Nanobody design against a DUF4145 domain-containing protein

A methionine on a helix near the C-terminus marked the binding site on the target, a DUF4145 domain-containing protein from Xanthomonadaceae. Several side chains of the starting nanobody gathered around it. Every structure and every gain or loss in binding described here was estimated by computation, and none was measured.

Target sequence: MTFVAASRSSPHLVTGIFACNGCRDITCVRIYEGNNDSAPLFKDNGTLEEVVGYYNLAVVNSYPEREQHTAPHFTSKTVERTYLQGIDNARRKQNDAAAAMFRKALDVATCELDENLQKLSLASRINALFDAGRLTEDLKDWAHAIRLDGNKGAHGATELTDEEIAQLESFTELFLIYTFTLPAQVALKKMASEGAK

Starting nanobody: ELQLVESGGGLVQAGGSLTVSCAASGFTLRNQFMHWSRQAPGKERELVATIFYGDGTYYADTVKGRFTISRDNAKNTLYLQMNSLKPEDTAMYYCARIDPYDNYRTYWGQGTQVTVSG

Modelled complex:
């Protein structure tokens, strides 16, 4: 995000306006300077992260509030909610909770992919979906990675790194896209273009 | 044996409302890709409404805002609520299931006739 303008609202608080480089939307950010003698936001053309990190500032508020991350389309409400709980925990650096939520999302999602497998353990259900040709080998491996790292989080392992959580987030998102979103989009296109005869 | 049986069709006045139902047997309706299509006399069958995982929906432009697809998983039944009906909505209405994991095979019901007069 690129600096646009700033206004000092009090001796220790500056309101900065930043533009998203991709979508050009505007974000208003209130920043606590503390006892910093500099007014860095008015004089620097850096990103929000560069200025805040360089001057050791604290972001107090942002307006509008950071846009909520969306779940992959055509997933159930339960999968959507659970995935978004994982995202929210990851953003708050609650890495154990995030991993547990991604595993939960996978558990629900794999049950929904084939109702006949609902009584199997998550591990057995992933393997059965692969053996049935419903998962590629890569999707199976991603699902097992989510299952194993999510189990660590659920059992109080607090050593999951931010990088590991970012990887689990990506695996979960891509798993949901490939198993729900894309099949639904293809089905819709076929229903709309084939015409019933 | 998989079966889809539509019901609730009939004669209705223009501007009126009607709900058609589709009872599913031989499979659990939950999380299935389901749709309603219709065929008017002398015309090709056309997609009306779909429902996917997460109860995501899609509607043809001709019915958007007037029709609502829904399902009751406890009754294993798909619904199409049709409001503000027009004579152009007169058609045989079909319930269908499409299976993306069986080469997008489509299973059709026998249809229920909806006739809009006036």
């Amino acid at each position: 995000m690129t600096f646009v303008a700033a206004s000092r609202s009090s001796p220790h608080l500056v309101t900065g306006i930043f533009a998203c480089n991709g979508c050009r939307d505007i974000t208003c950010v209130r920043i606590y300077e503390g006892n910093n003698d500099s007014a860095p936001l008015f004089k620097d053309n850096g990103t929000l992260e560069e200025v805040v990190g360089y001057y050791n500032l604290a972001v107090v508020n942002s307006y509008p509030e950071r846009e909520q991350h969306t779940a992959p389309h055509f997933t159930s409400k339960t999968v959507e909610r659970t995935y978004l709980q994982g995202i929210d925990n990851a953003r708050r650096k609650q890495n154990d909770a995030a991993a547990a939520m991604f595993r939960k999302a996978l558990d629900v999602a794999t049950c929904e992919l084939d109702e006949n497998l609902q009584k199997l353990s998550l591990a057995s259900r992933i393997n059965a979906l692969f053996d049935a040709g419903r998962l590629t080998e890569d999707l199976k491996d991603w699902a097992h990675a989510i299952r194993l790292d999510g189990n660590k989080g659920a059992h109080g392992a607090t050593e999951l790194t931010d990088e590991e959580i970012a990887q689990l987030e990506s695996f979960t998102e891509l798993f949901l896209i490939y198993t729900f979103t894309l099949p639904a989009q293809v089905a819709l296109k076929k229903m709309a273009s084939e015409g019933a005869k | 044996e998989l079966q889809l049986v539509e019901s609730g069709g009939g004669l209705v006045q223009a501007g009126g409302s009607l709900t058609v139902s589709c009872a599913a047997s031989g499979f659990t309706l939950r999380n299935q890709f389901m749709h309603w299509s219709r065929q008017a006399p002398g015309k090709e069958r056309e997609l009306v409404a779909t429902i996917f995982y997460g109860d995501g929906t899609y509607y043809a432009d001709t019915v958007k805002g007037r029709f609502t697809i829904s399902r009751d998983n406890a009754k294993n039944t798909l619904y199409l609520q049709m409001n503000s009906l027009k004579p152009e909505d007169t058609a045989m209405y079909y319930c269908a299931r499409i299976d993306p994991y069986d080469n997008y095979r489509t299973y059709w019901g026998q249809g229920t006739q909806v006739t809009v007069s006036g």

Numbering is sequential along each chain and follows no antibody scheme. All mutations were in the binder, each made on the best design so far, called the working design.

Trial 1 combined G54L in CDR2 with Y101Q in CDR3. G54 had only grazed target residues F74 to K77, while Y101 lay against the target's R134. The variant's engagement with the target likely faded sharply. No reliable complex could be modelled, so contacts could not explain the loss or assign it to either mutation.

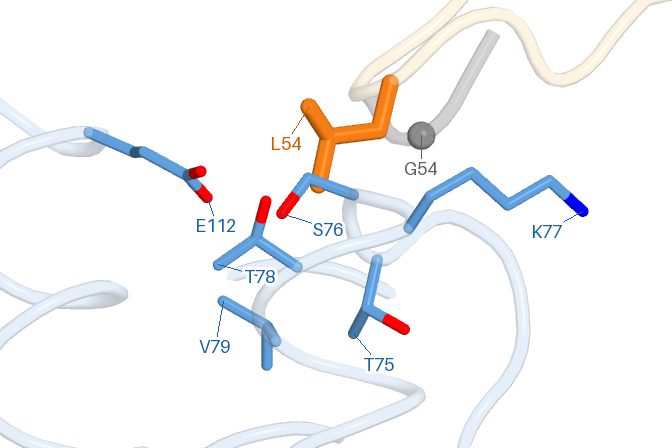
G54L is laid onto the earlier pose near target T75, S76, K77 and E112, with the old side chain gray, the new one orange and target residues blue. The close-ups each come from a single predicted structure, whose polar contacts are dashed; the description keeps to bonds found in a majority of the models.

Trial 2 made G54Y alone, at the same lightly touching glycine. It was a predicted improvement for binding and entered the working design. The tyrosine rested against target F74, T75, S76, E112 and F180 and hydrogen-bonded to the F74 backbone. Its ring probably filled vacant space while its hydroxyl tethered the target loop.

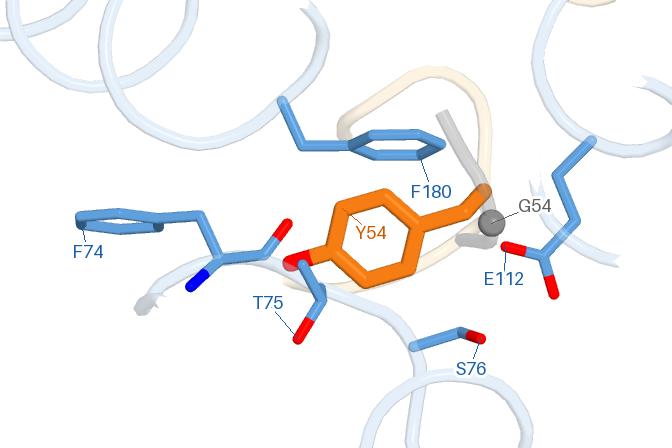
G54Y is shown with target F74, T75, S76, E112 and F180, the old binder laid onto the new pose.

Trial 3 replaced that loop-bound tyrosine through Y54P. The mutation weakened predicted binding. Proline still touched target F74, T75 and S76, but reached neither E112 nor F180 and made no bond to F74. Those losses apparently outweighed a new hydrogen bond from binder Y53 to target E112.

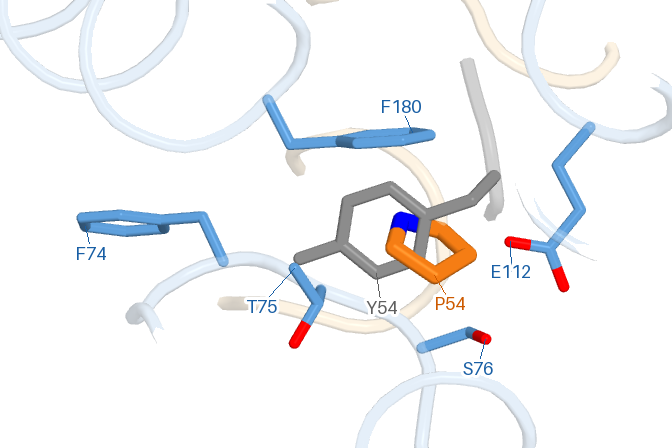
Y54P is shown among target F74, T75, S76, E112 and F180.

Trial 4, Y54F, removed only the hydroxyl from the tyrosine bonded to target F74. The variant's engagement likely faded. Phenylalanine kept target T75, S76, E112 and F180 but lost both the bond and the contact with F74, suggesting that a ring alone could not secure that loop.

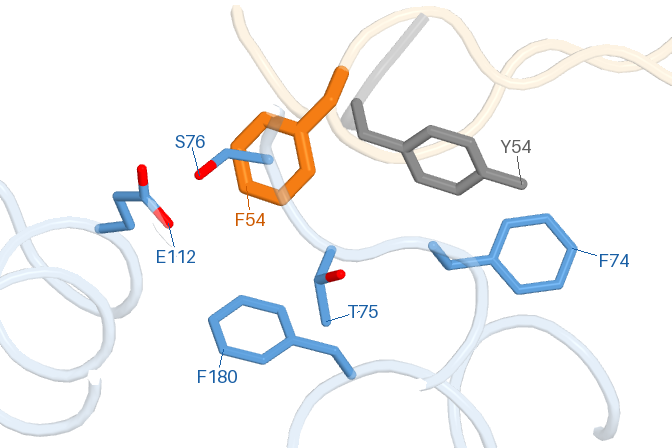
Y54F is shown with target F74, T75, S76, E112 and F180, the old binder laid onto the new pose.

Trial 5 made T106N in CDR3, where threonine had hydrogen-bonded to target E194. In this binder, it was a large setback for predicted binding. Asparagine lost the bond and merely brushed target K190. The CDR3 backbone gained bonds to K190, but binder Y53, Y101 and Y104 each lost a contact. The amide probably fitted the helix less well than a branched, partly nonpolar side chain.

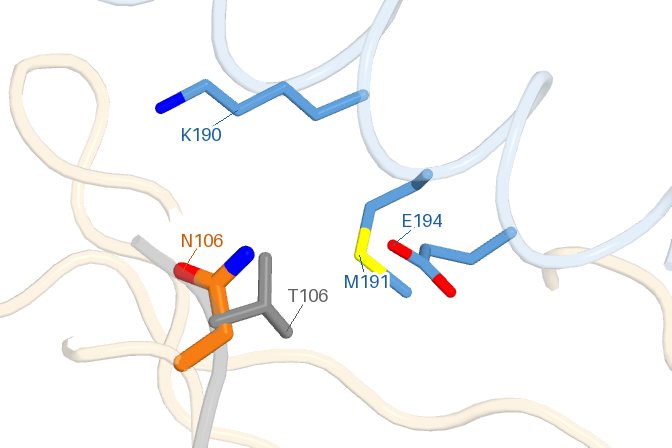
T106N is shown beside target K190, M191 and E194.

Trial 6 paired Y53W and Y58N in CDR2. Y53 had touched target L113 and F180 and bonded to the T179 backbone, while Y58 leaned on target L188. The pair weakened modelled binding. Tryptophan lay against target F180, P183 and A184 without that bond, and asparagine found no lasting partner. Either the missing bond or reduced cover over L188 could have been responsible.

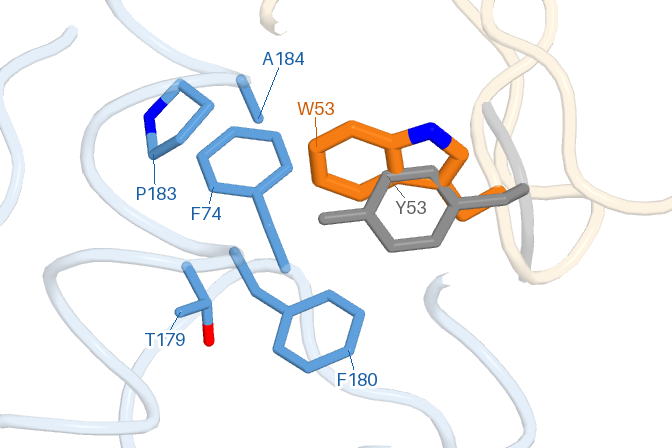
Y53W is shown with target T179, F180, P183 and A184, the old binder laid onto the new pose.

Trial 7 combined Y53P with Y104I. Y53 still engaged target L113, T179 and F180, and Y104 in CDR3 stretched across target P183, V186, A187 and K190. The variant's engagement likely fell steeply. No dependable pose emerged, leaving the cause unresolved, although removing both rings may have cost too much contact surface.

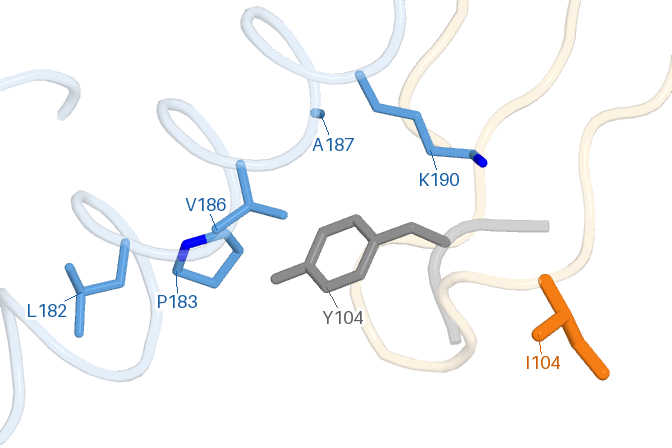
Y104I is laid onto the earlier pose beside target P183, V186, A187 and K190.

Trial 8 made F52V in CDR2, where phenylalanine had bridged target F74, A184 and L188. It was a predicted setback for binding. Valine touched only F74, and binder Y54 lost its backbone bond there. Though hydrophobic, valine was probably too short to span the target's loop and helix.

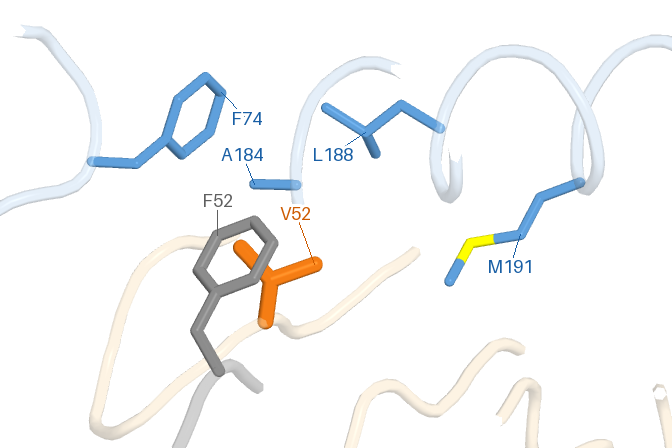
F52V is shown with target F74, A184, L188 and M191.

Trial 9 joined H35M in CDR1 to Y101L. The histidine had rested on target M191 and the tyrosine on target R134. Together the mutations weakened computed binding. Both replacements kept those partners, and methionine also reached target G195. Binder F33 exchanged target P183 for M191, hinting at a shifted fit, but the contacts gave no clear explanation.

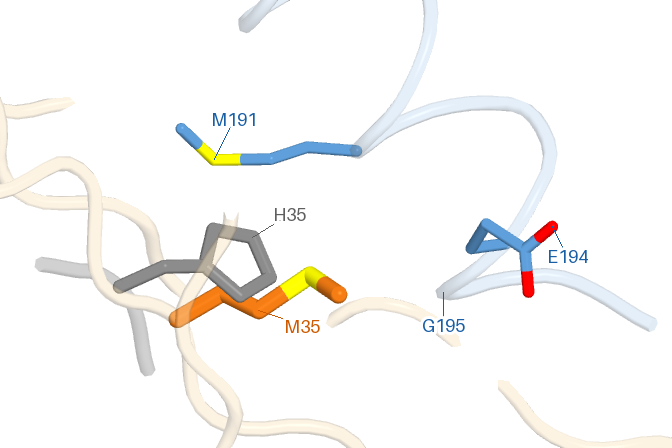
H35M is shown near target M191, E194 and G195.

Trial 10 combined F33I in CDR1 with Y104W. F33 had covered target P183, A184 and A187, beside Y104 on target P183, V186, A187 and K190. The variant's engagement likely declined. Tryptophan kept the tyrosine's partners and bonded to K190 through its backbone, whereas isoleucine lost A184. Thinner coverage of the helix was a plausible cause, but neither mutation was tested alone.

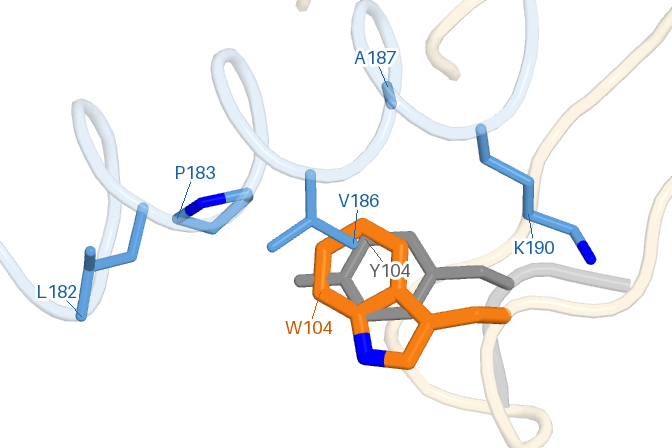
Y104W is shown against target P183, V186, A187 and K190.

Trial 11 paired G56V in CDR2 with T106I. G56 had no persistent contact, and T106 held its hydrogen bond to target E194. The pair was an improvement for predicted binding, and both joined the working design. Valine settled on target F74, T75 and S76, and isoleucine on target K190, M191 and E194. Binder Y58 gained target F74 as Y54 let go of it, and Y53 bonded to target R134. Added nonpolar packing probably outweighed the lost hydrogen bonds, though the credit could not be divided.

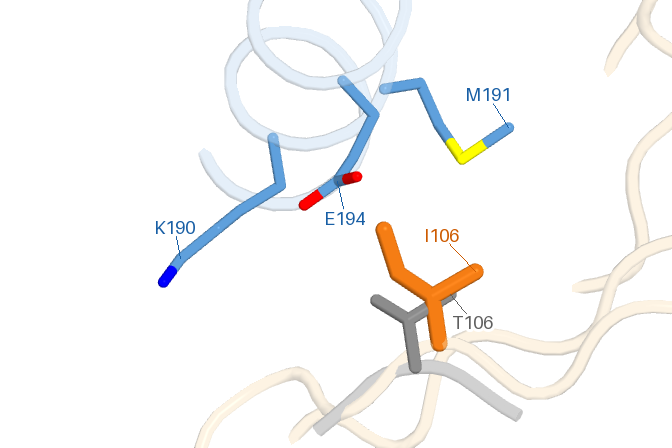
T106I is shown beside target K190, M191 and E194.

Trial 12 made Y54G and Y101G. By then Y54 lay against target E112 and E115, while Y101 touched and hydrogen-bonded to target R134. The mutations improved predicted binding, and both were carried forward. G54 only skimmed target S76 and E112, G101 had no steady partner, and binder R30 lost a salt bridge to target E115, so the contacts did not explain the gain. Both tyrosines may have become dispensable once binder V56 covered the target's F74 loop and Y53 reached R134.

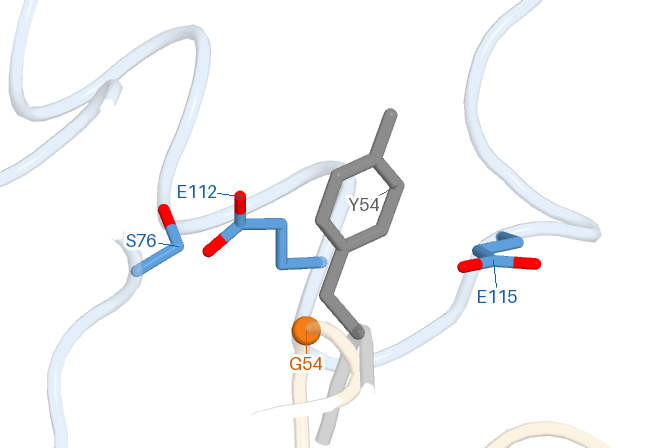
Y54G is shown near target S76, E112 and E115.

Trial 13 combined F52N with Y58G. Both rings had contacted target F74 and L188, and F52 also met A184. The variant's engagement likely dropped greatly. Its position on the target could not be modelled confidently. Stripping the aromatic cover from this hydrophobic patch was a plausible cause, consistent with the earlier trials at both positions.

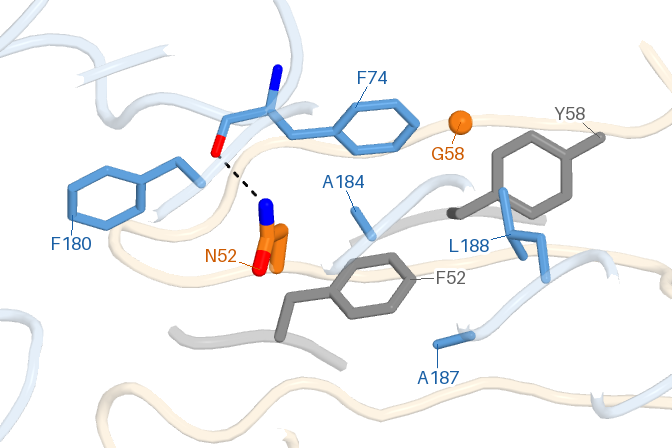
F52N and Y58G are shown with target F74, A184 and L188.

Trial 14 made N31Q and F33M in CDR1. N31 had touched and hydrogen-bonded to target D114, and F33 still covered target P183, A184 and A187. The pair was a computed setback for binding. Glutamine lost the bond and only grazed target E112, L113, E115 and R134, while methionine missed A184, as isoleucine had. Either loss could have mattered.

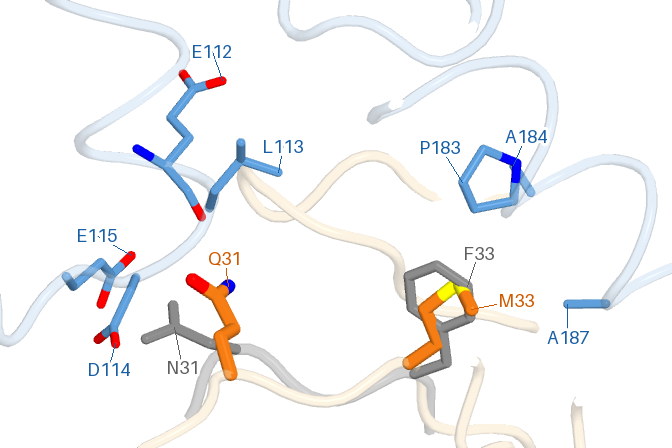
N31Q and F33M are shown with target D114, E115, P183, A184 and A187.

Trial 15 changed the same helix-covering phenylalanine alone, through F33R. It greatly weakened predicted binding. Arginine retained only target P183, which binder Y104 no longer touched. A flexible, charged side chain was probably ill suited to a nonpolar surface of proline and alanines.

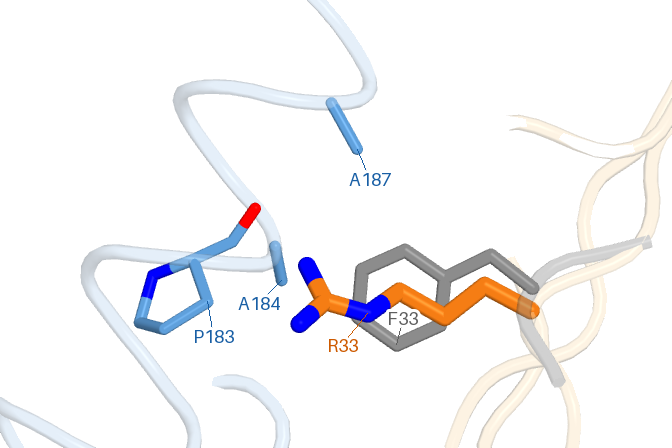
F33R is shown against target P183, A184 and A187.

The best design was the one from trial 12, which differed from the start by G56V, Y101G and T106I, with position 54 back at glycine. Its interface was modelled confidently, and it was predicted to bind far better than the starting nanobody.

Final nanobody: ELQLVESGGGLVQAGGSLTVSCAASGFTLRNQFMHWSRQAPGKERELVATIFYGDVTYYADTVKGRFTISRDNAKNTLYLQMNSLKPEDTAMYYCARIDPGDNYRIYWGQGTQVTVSG

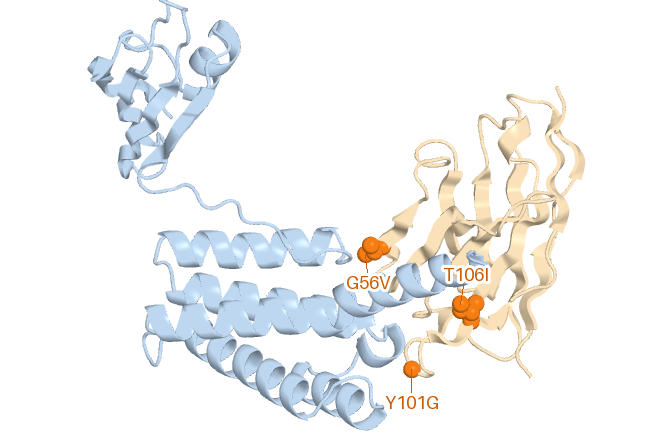
The whole final complex is shown with the target pale blue, the binder pale orange and side chains that differ from the start as orange spheres.

Overall, the predictions favored hydrophobic cover over the target helix from F180 to M191 and over the F74 loop. On the binder, that meant phenylalanine at 33 for target P183, A184 and A187, and phenylalanine at 52 to bridge F74 and L188. Tyrosines at 53, 58 and 104 also appeared worth keeping, as did N31 for target D114 and H35 for target M191, though these were changed only in pairs. Branched nonpolar residues at 56 and 106 were favored together. Position 54 preferred tyrosine while it held the target loop, but with V56 and I106 present, glycines at 54 and 101 did better. The predictions argued against arginine at 33, asparagine at 106, and shrinking the aromatic side chains that faced target F74 and L188.